The target was the exosporium leader peptide from Bacillaceae.

Target sequence: MVTVKSFSFNEAAIGSFSLPLTLPAGQEFFLTSIIASNIAPGDQLKFDGTIGWSVNAVLPGLAELIIRIRRGSSTGPVVFETSDNLFLSVNLGGSLLGNITTSVNHAEIAQVGTPTSETYFLTARFQNLLNIGTTSIVGPVHFSGTVYGP

Starting nanobody, numbered sequentially along the chain: QVQLQESGGGLVQAGGSLRLSCTTSGLIFDIPEFSWFRQAPGEEREFVGAILNQVDKTDYADSVKGRFTISRDNAKNTFYLQMNSLKTEDTAVYYCAATSSLGGRRAEKYHYWGQGTQVTVSS

The predicted pose of the binder on its target:
Amino acid sequence: MVTVKSFSFNEAAIGSFSLPLTLPAGQEFFLTSIIASNIAPGDQLKFDGTIGWSVNAVLPGLAELIIRIRRGSSTGPVVFETSDNLFLSVNLGGSLLGNITTSVNHAEIAQVGTPTSETYFLTARFQNLLNIGTTSIVGPVHFSGTVYGP
Amino acid sequence: QVQLQESGGGLVQAGGSLRLSCTTSGLIFDIPEFSWFRQAPGEEREFVGAILNQVDKTDYADSVKGRFTISRDNAKNTFYLQMNSLKTEDTAVYYCAATSSLGGRRAEKYHYWGQGTQVTVSS
């Protein structure tokens, strides 16, 4: 049996001034963070994230969004990494807008030595594998963290 | 934790210019977005503009677009609001703010706030 010790979330909504955010390929961008509180050694942590992104393709290609959860700082240790891909075959000189929402889920056993709070960071990096065009974070961006104890 | 301190407010004639500074401290690298808000007496806080920390992107409220410019100096941990062609309607307490997310125009998305600096534009 587990009990919820803390829950926190953060977000960036569709329509915020900062979105859409077009990132250069290869650059990791910190999107949002949450504070997980009341973490004791051995507690279970659950993270949930949602990232809306789009591709404006002018050439055939493959766009990859690499999503990470980092602990401690926006450049701290990676505790979770995944990716999602959008392949577009555009050969007629037009633009094609692909919109996709990527959901991420991660659970782990807390690896702290003493009871603490930790900040967790949701990051994204575009990898434009075939020079497809532009990729953007368009939102929503949601990130939550839950701490479960005995 | 980020601490913010505004400076540069004061009294200025309509049509004049004023430059506000927001000095930041703490975990600045972990803050993706900084903004300016303003509040006139008896009114809710109004978004003025924002700057992203990680890419070269700014945005402005329609009421100030073309007159106000946000910039940053990372070496001094400072971001600025350059206010030109000031109008009496720009009279307000100006606040700098920071968020641990992408905050947009909504004040409730900003978790760190300065204490404010008064700008008064006289006719």

All structures and binding effects described here were computed, and none was measured in an experiment.

## Step 1: Asp30 and Asp59

Two binder residues were swapped, Asp30 to Ser and Asp59 to Phe. Asp30 had hydrogen-bonded to target Ser74 and rested against Ser73 and Phe121, while Asp59 lay against target Phe17. The modelled interaction got weaker. Phe59 reached target Phe17 and Ser18, but Ser30 kept only the Phe121 contact, so the lost hydrogen bonds were a plausible cause.

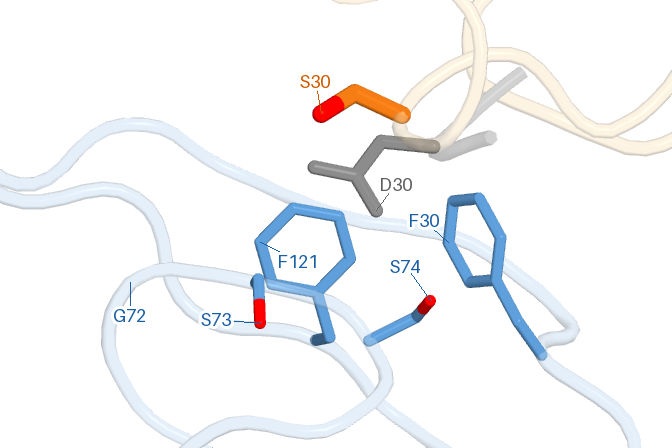
Asp30 to Ser near target Ser73, Ser74 and Phe121, with the old side chain gray, the new one orange and target residues blue. In every panel, a dashed line is a polar contact in that particular model; the text counts only contacts that most of the models share.

## Step 2: Pro32, Lys57 and Leu102

This step combined Pro32 to Phe, Lys57 to Arg and Leu102 to Tyr. On the target, Pro32 had touched Phe30, Lys57 had hydrogen-bonded to the Ser18 and Pro20 backbone, and Leu102 had sat among Ala12, Ser18 and Phe29. The variant ranked far worse. It could not be placed reliably, perhaps because three larger side chains crowded the interface.

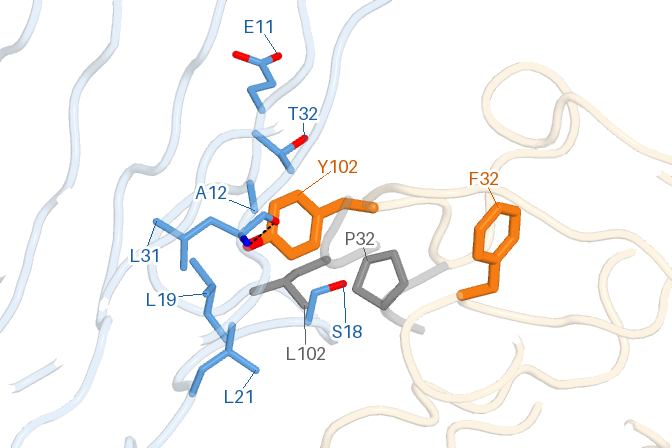
Leu102 to Tyr and Pro32 to Phe, with target Ala12, Ser18, Leu21 and Leu31.

## Step 3: Serine at 29

The binder's Phe29, in CDR1 and only grazing target Ser74, was swapped to Ser. The ranking hardly moved, and the parent sequence stayed. Ser29 brushed target Phe30 and Ser74, suggesting that the aromatic ring had contributed little.

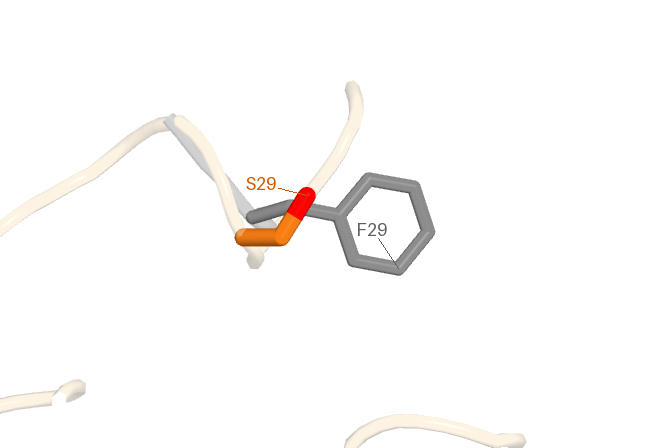
The binder's Phe29 to Ser, with no target residue near enough to draw.

## Step 4: Glutamate at 29

The same binder position, on the fringe of target Ser74, went from Phe29 to Glu. The prediction was about level, so the swap was left out. Glu29 hydrogen-bonded to target Ser74 through its backbone, and its charge apparently added nothing.

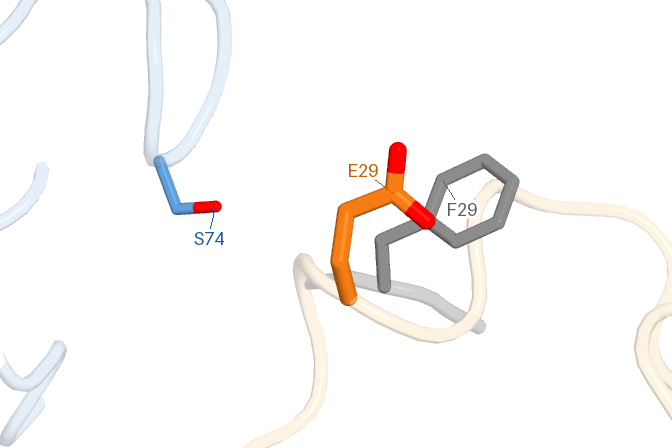
The binder's Phe29 to Glu beside target Ser74.

## Step 5: Gly103

In CDR3, Gly103 to Ala added a methyl group to a residue that had scarcely met target Ser18. The variant roughly tied with the parent sequence and was not kept. Ala103 only skimmed target Ser16 and Ser18, and binder Glu33 lost its hydrogen bond to the latter.

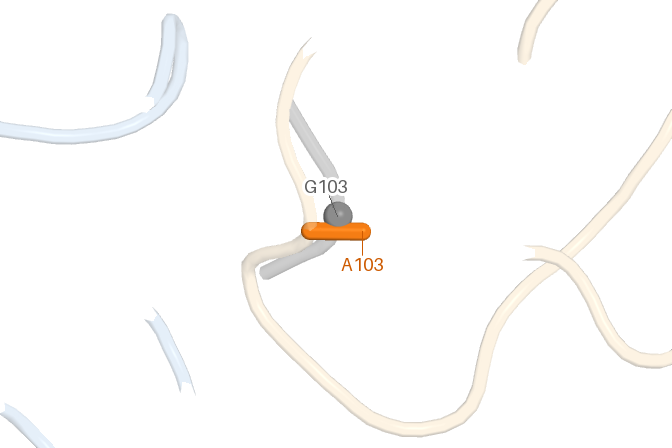
Gly103 to Ala, with no target residue within drawing range.

## Step 6: Pro32, Ser100 and Arg105

The swaps were Pro32 to Glu, Ser100 to Gly and Arg105 to Ser. Pro32 had leaned on target Phe30, Ser100 had hydrogen-bonded to target Asn10 and Ser33, and Arg105 had no lasting partner. The variant ranked about the same and was set aside.

Glu32 touched target Phe29 and Phe30, Gly100 kept the backbone pairing with target Ser33, and Ser105 stayed free. Binder Leu102 gained a backbone bond to target Leu31 while binder Lys109 lost its salt bridge to target Glu11, so gains and losses may have cancelled.

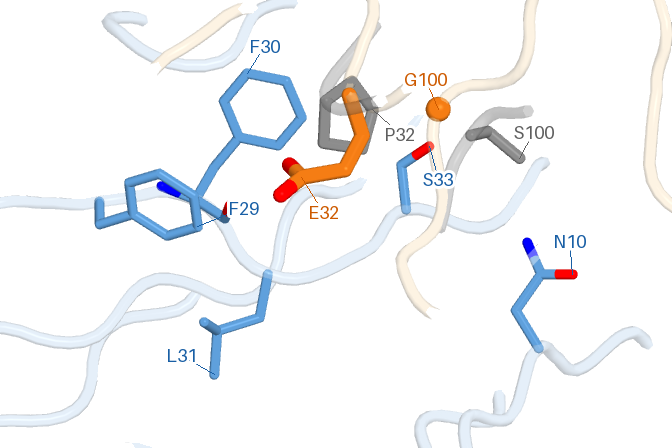
Ser100 to Gly and Pro32 to Glu, with target Asn10, Phe29, Phe30 and Ser33.

## Step 7: Asp59 and Gly103

Asp59 to Tyr, against target Phe17, was paired with Gly103 to Ala, at the edge of target Ser18. The pair came out behind in the prediction. Tyr59 touched both target residues without a hydrogen bond, Ala103 remained peripheral, and binder Leu102 lost contact with target Ala12. Since alanine alone had been neutral, the cost probably came from tyrosine in this setting or from the pairing.

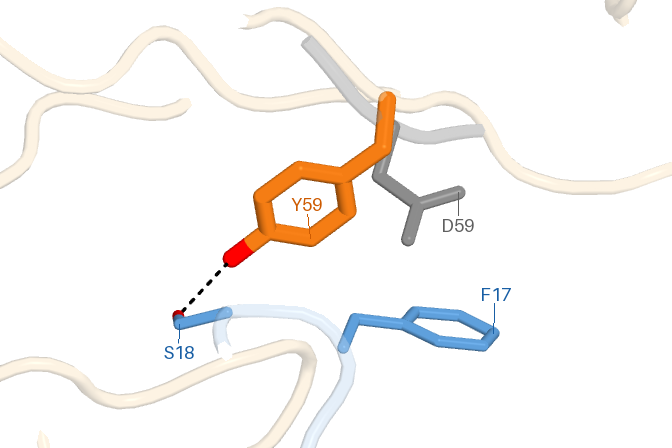
Asp59 to Tyr beside target Phe17 and Ser18.

## Step 8: Ile31, Pro32 and Asp59

Ile31 to Val and Pro32 to Val came with Asp59 to Tyr. Ile31 had grazed target Phe30, Pro32 had rested on it, and Asp59 had met target Phe17. The modelled interaction got stronger, and this became the parent sequence.

The valines kept their predecessors' contacts, while Tyr59 lay against target Phe17 and now hydrogen-bonded to Ser18. Binder Leu52 and Leu102 reached target Leu21 and Val141 respectively, though CDR3 lost some hydrogen bonds. Replacing the rigid proline may have let the loops settle differently, but no single swap could be credited.

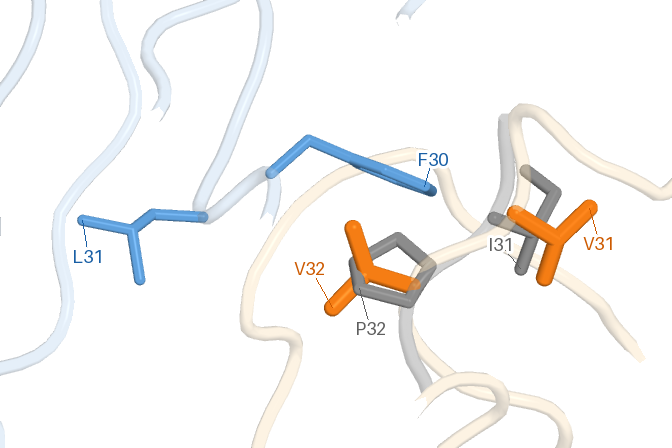
Pro32 to Val and Ile31 to Val, with target Phe30 and Leu31.

## Step 9: Asp30 and Ser101

Asp30 to Ser was tried with Ser101 to Pro. Asp30 had hydrogen-bonded to target Ser74, and Ser101 had touched target Asn10 and Thr32. The variant was far inferior by the score, and no dependable binding arrangement emerged. Beyond the loss of aspartate, proline may have distorted the neighboring backbone pairing between binder Ser100 and target Ser33.

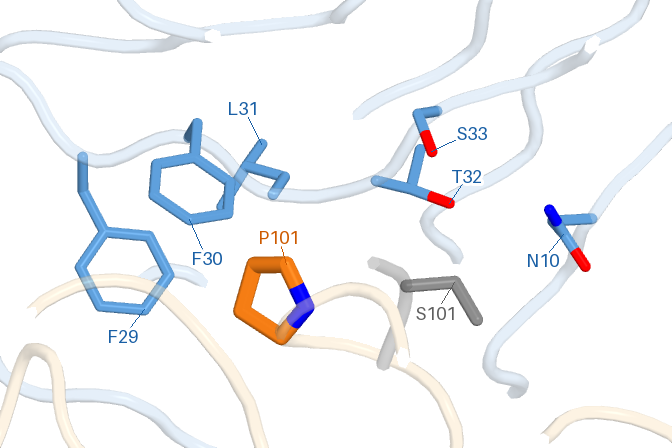
Ser101 to Pro laid onto the earlier design's pose, near target Asn10, Thr32 and Ser33.

## Step 10: Phe29 and Ser100

The binder's Phe29 to Ser was combined with Ser100 to Leu. The former had brushed target Phe30 and Ser74, and the latter had held target Ser33 through backbone hydrogen bonds. The variant ranked higher, and both swaps were carried forward.

Leu100 preserved those bonds and added contact with target Phe121, an aromatic ring well suited to a nonpolar neighbor. Ser29 stayed marginal and had been neutral alone in step 3, making leucine the likelier source of the gain.

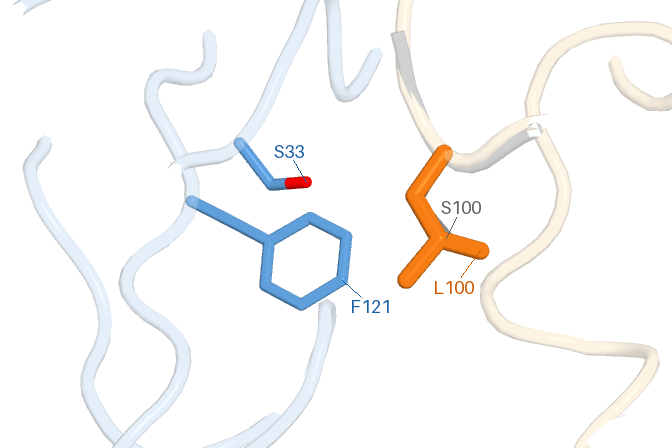
Ser100 to Leu, with target Ser33 and Phe121.

## Step 11: Val32, Tyr59 and Leu100

Next came Val32 to Phe, Tyr59 to Leu and Leu100 to Phe. On the target, Val32 had touched Phe30, Tyr59 had engaged Phe17 and Ser18, and Leu100 had held Ser33 and Phe121. This combination ranked lower. Phe32 additionally reached target Leu21 and Leu31, but Leu59 lost the bond to target Ser18 and Phe100 lost those to target Ser33. The extra nonpolar contact apparently did not repay these losses.

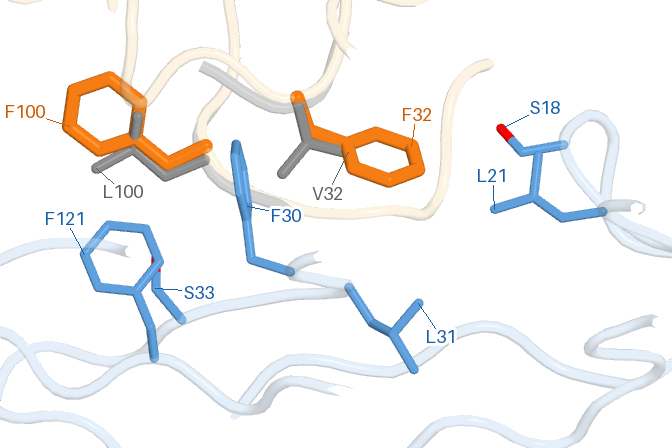
Leu100 to Phe and Val32 to Phe, with target Leu21, Phe30, Ser33 and Phe121.

## Step 12: Val31, Leu52 and Leu100

The swaps were Val31 to Gln, Leu52 to Arg and Leu100 to Phe. Val31 had skimmed target Phe30, Leu52 had lain against target Leu21, and Leu100 had engaged target Ser33 and Phe121. The variant fell far behind in the prediction, with no trustworthy placement. A charge beside a nonpolar patch or the bulky ring at 100 could have been responsible.

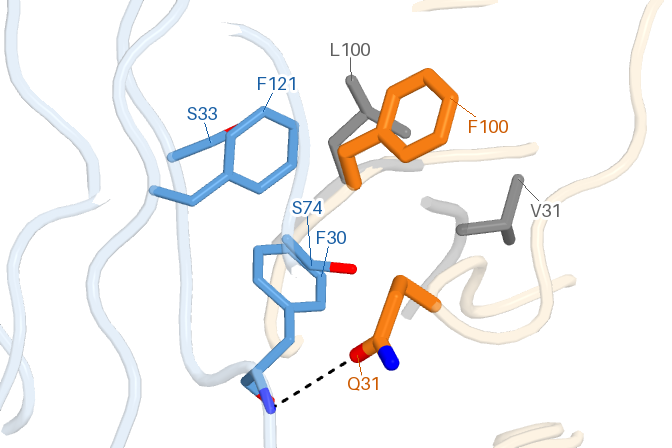
Leu100 to Phe and Val31 to Gln, with target Phe30, Ser33, Ser74 and Phe121.

## Step 13: Gly103 again

Gly103 to Ala was tried on the current parent sequence, where glycine still only grazed target Ser18. The variant was superior by the score and was kept.

The Ala103 backbone now hydrogen-bonded to target Ser18. Binder Arg106 gained a salt bridge to target Glu11, and binder Lys109 a hydrogen bond to target Asn10. Alanine, being less flexible than glycine, may have steadied a loop shape made available by the intervening swaps, which would explain why it had done nothing in step 5.

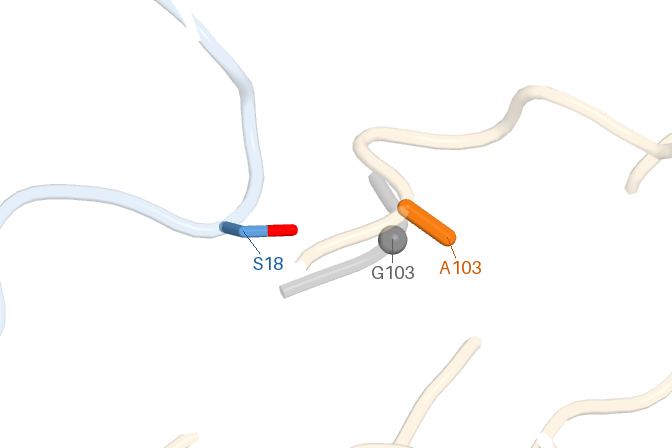
Gly103 to Ala beside target Ser18.

## Step 14: Ser29, Val55 and Arg106

This step joined Ser29 to Thr, Val55 to Met and Arg106 to Trp. Ser29 had brushed target Phe30 and Ser74, Val55 had touched target Phe29, and Arg106 had paired with target Glu11. The modelled interaction weakened. Thr29 and Met55 kept the old contacts, but Trp106 found no stable partner, and the hydrogen bonds gained in step 13 disappeared. Losing the salt bridge was a likely contributor.

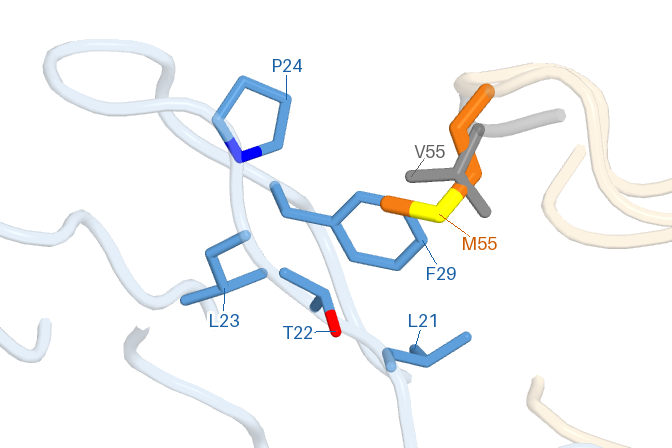
Val55 to Met, with target Leu21, Leu23 and Phe29.

## Step 15: Leu52

Leu52 to Ile shifted the branch point of a CDR2 side chain that had rested on target Leu21. The ranking was essentially unchanged, so leucine stayed. Ile52 also reached target Ser18 and Phe29, but binder Lys57 lost its contact with that serine, possibly an even trade.

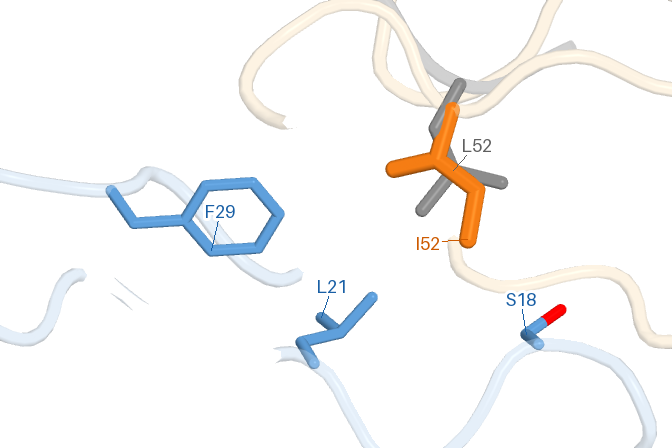
Leu52 to Ile, with target Ser18, Leu21 and Phe29.

## Step 16: Leu102

Leu102 to Val shortened a side chain nestled among target Ala12, Ser18, Leu31 and Val141. The modelled interaction got much weaker. Val102 made a backbone bond to target Leu31 but packed only against Ala12, and binder Tyr59 and Ala103 lost their hydrogen bonds to target Ser18. Valine was probably too short to fill this largely nonpolar pocket.

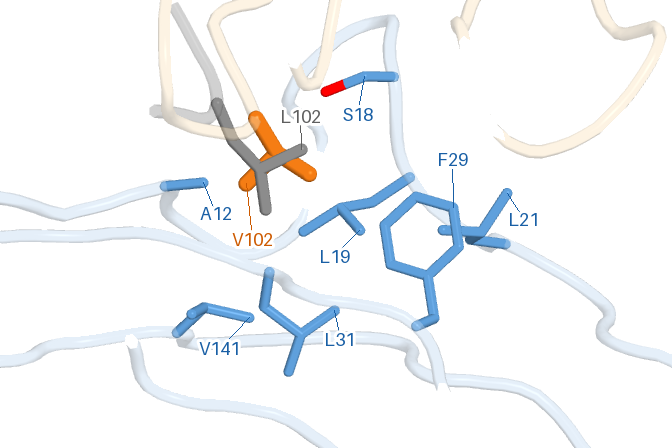
Leu102 to Val among target Ala12, Ser18, Leu31 and Val141.

## Step 17: Gly104

Gly104 to Arg replaced a residue whose backbone had hydrogen-bonded to target Ser18. The variant ranked far lower. That bond vanished, Arg104 merely skimmed target Glu11, Ala13 and Ser16, and binder Leu102 lost touch with target Val141. The loop likely depended on glycine's small size or backbone freedom here.

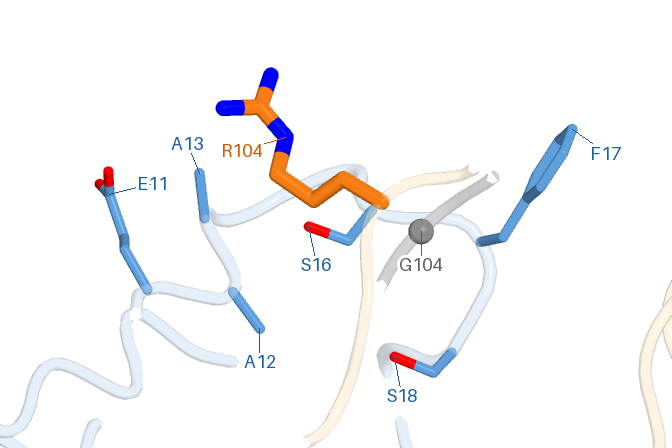
Gly104 to Arg, with target Glu11, Ala13, Ser16 and Ser18.

## The resulting design and what the target favored

The best design came from step 13 and ranked far better than the start, with a confidently predicted interface. It carried Phe29 to Ser, Ile31 to Val, Pro32 to Val, Asp59 to Tyr, Ser100 to Leu and Gly103 to Ala.

Final sequence: QVQLQESGGGLVQAGGSLRLSCTTSGLISDVVEFSWFRQAPGEEREFVGAILNQVDKTYYADSVKGRFTISRDNAKNTFYLQMNSLKTEDTAVYYCAATLSLAGRRAEKYHYWGQGTQVTVSS

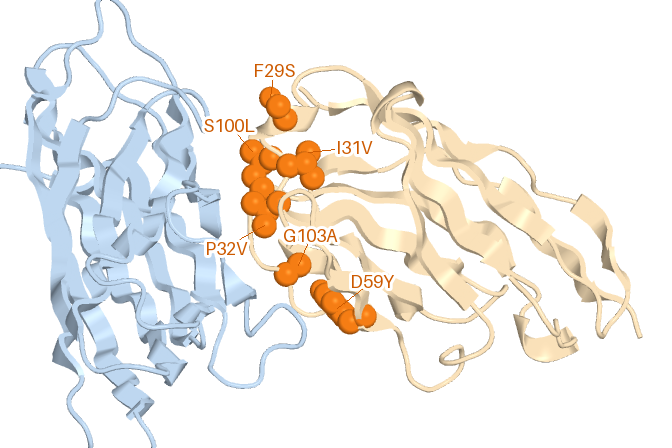
The whole final complex, with the target pale blue, the binder pale orange and side chains that differ from the start as orange spheres.

The predictions favored a CDR3 anchored by two leucines: Leu102 in the pocket formed by target Ala12, Leu31 and Val141, and Leu100 against target Phe121 with its backbone paired to target Ser33. They also favored small residues at binder positions 103 and 104, whose backbones bonded to target Ser18, and a positive Arg106 opposite target Glu11.

In the other loops, the best-ranked design had Asp30 hydrogen-bonding to target Ser74, and Tyr59 offering a ring to target Phe17 and a hydrogen bond to Ser18. Modest nonpolar side chains at binder positions 32, 52 and 55 met target Phe30, Leu21 and Phe29 respectively, while binder position 29 tolerated varied chemistry.

The predictions argued most clearly against valine at 102 and arginine at 104. Serine at 30, phenylalanine at 32 or 100, arginine at 52, proline at 101, tyrosine at 102 and tryptophan at 106 also appeared in lower-ranked designs, but always alongside other swaps, so the case for avoiding each was less certain.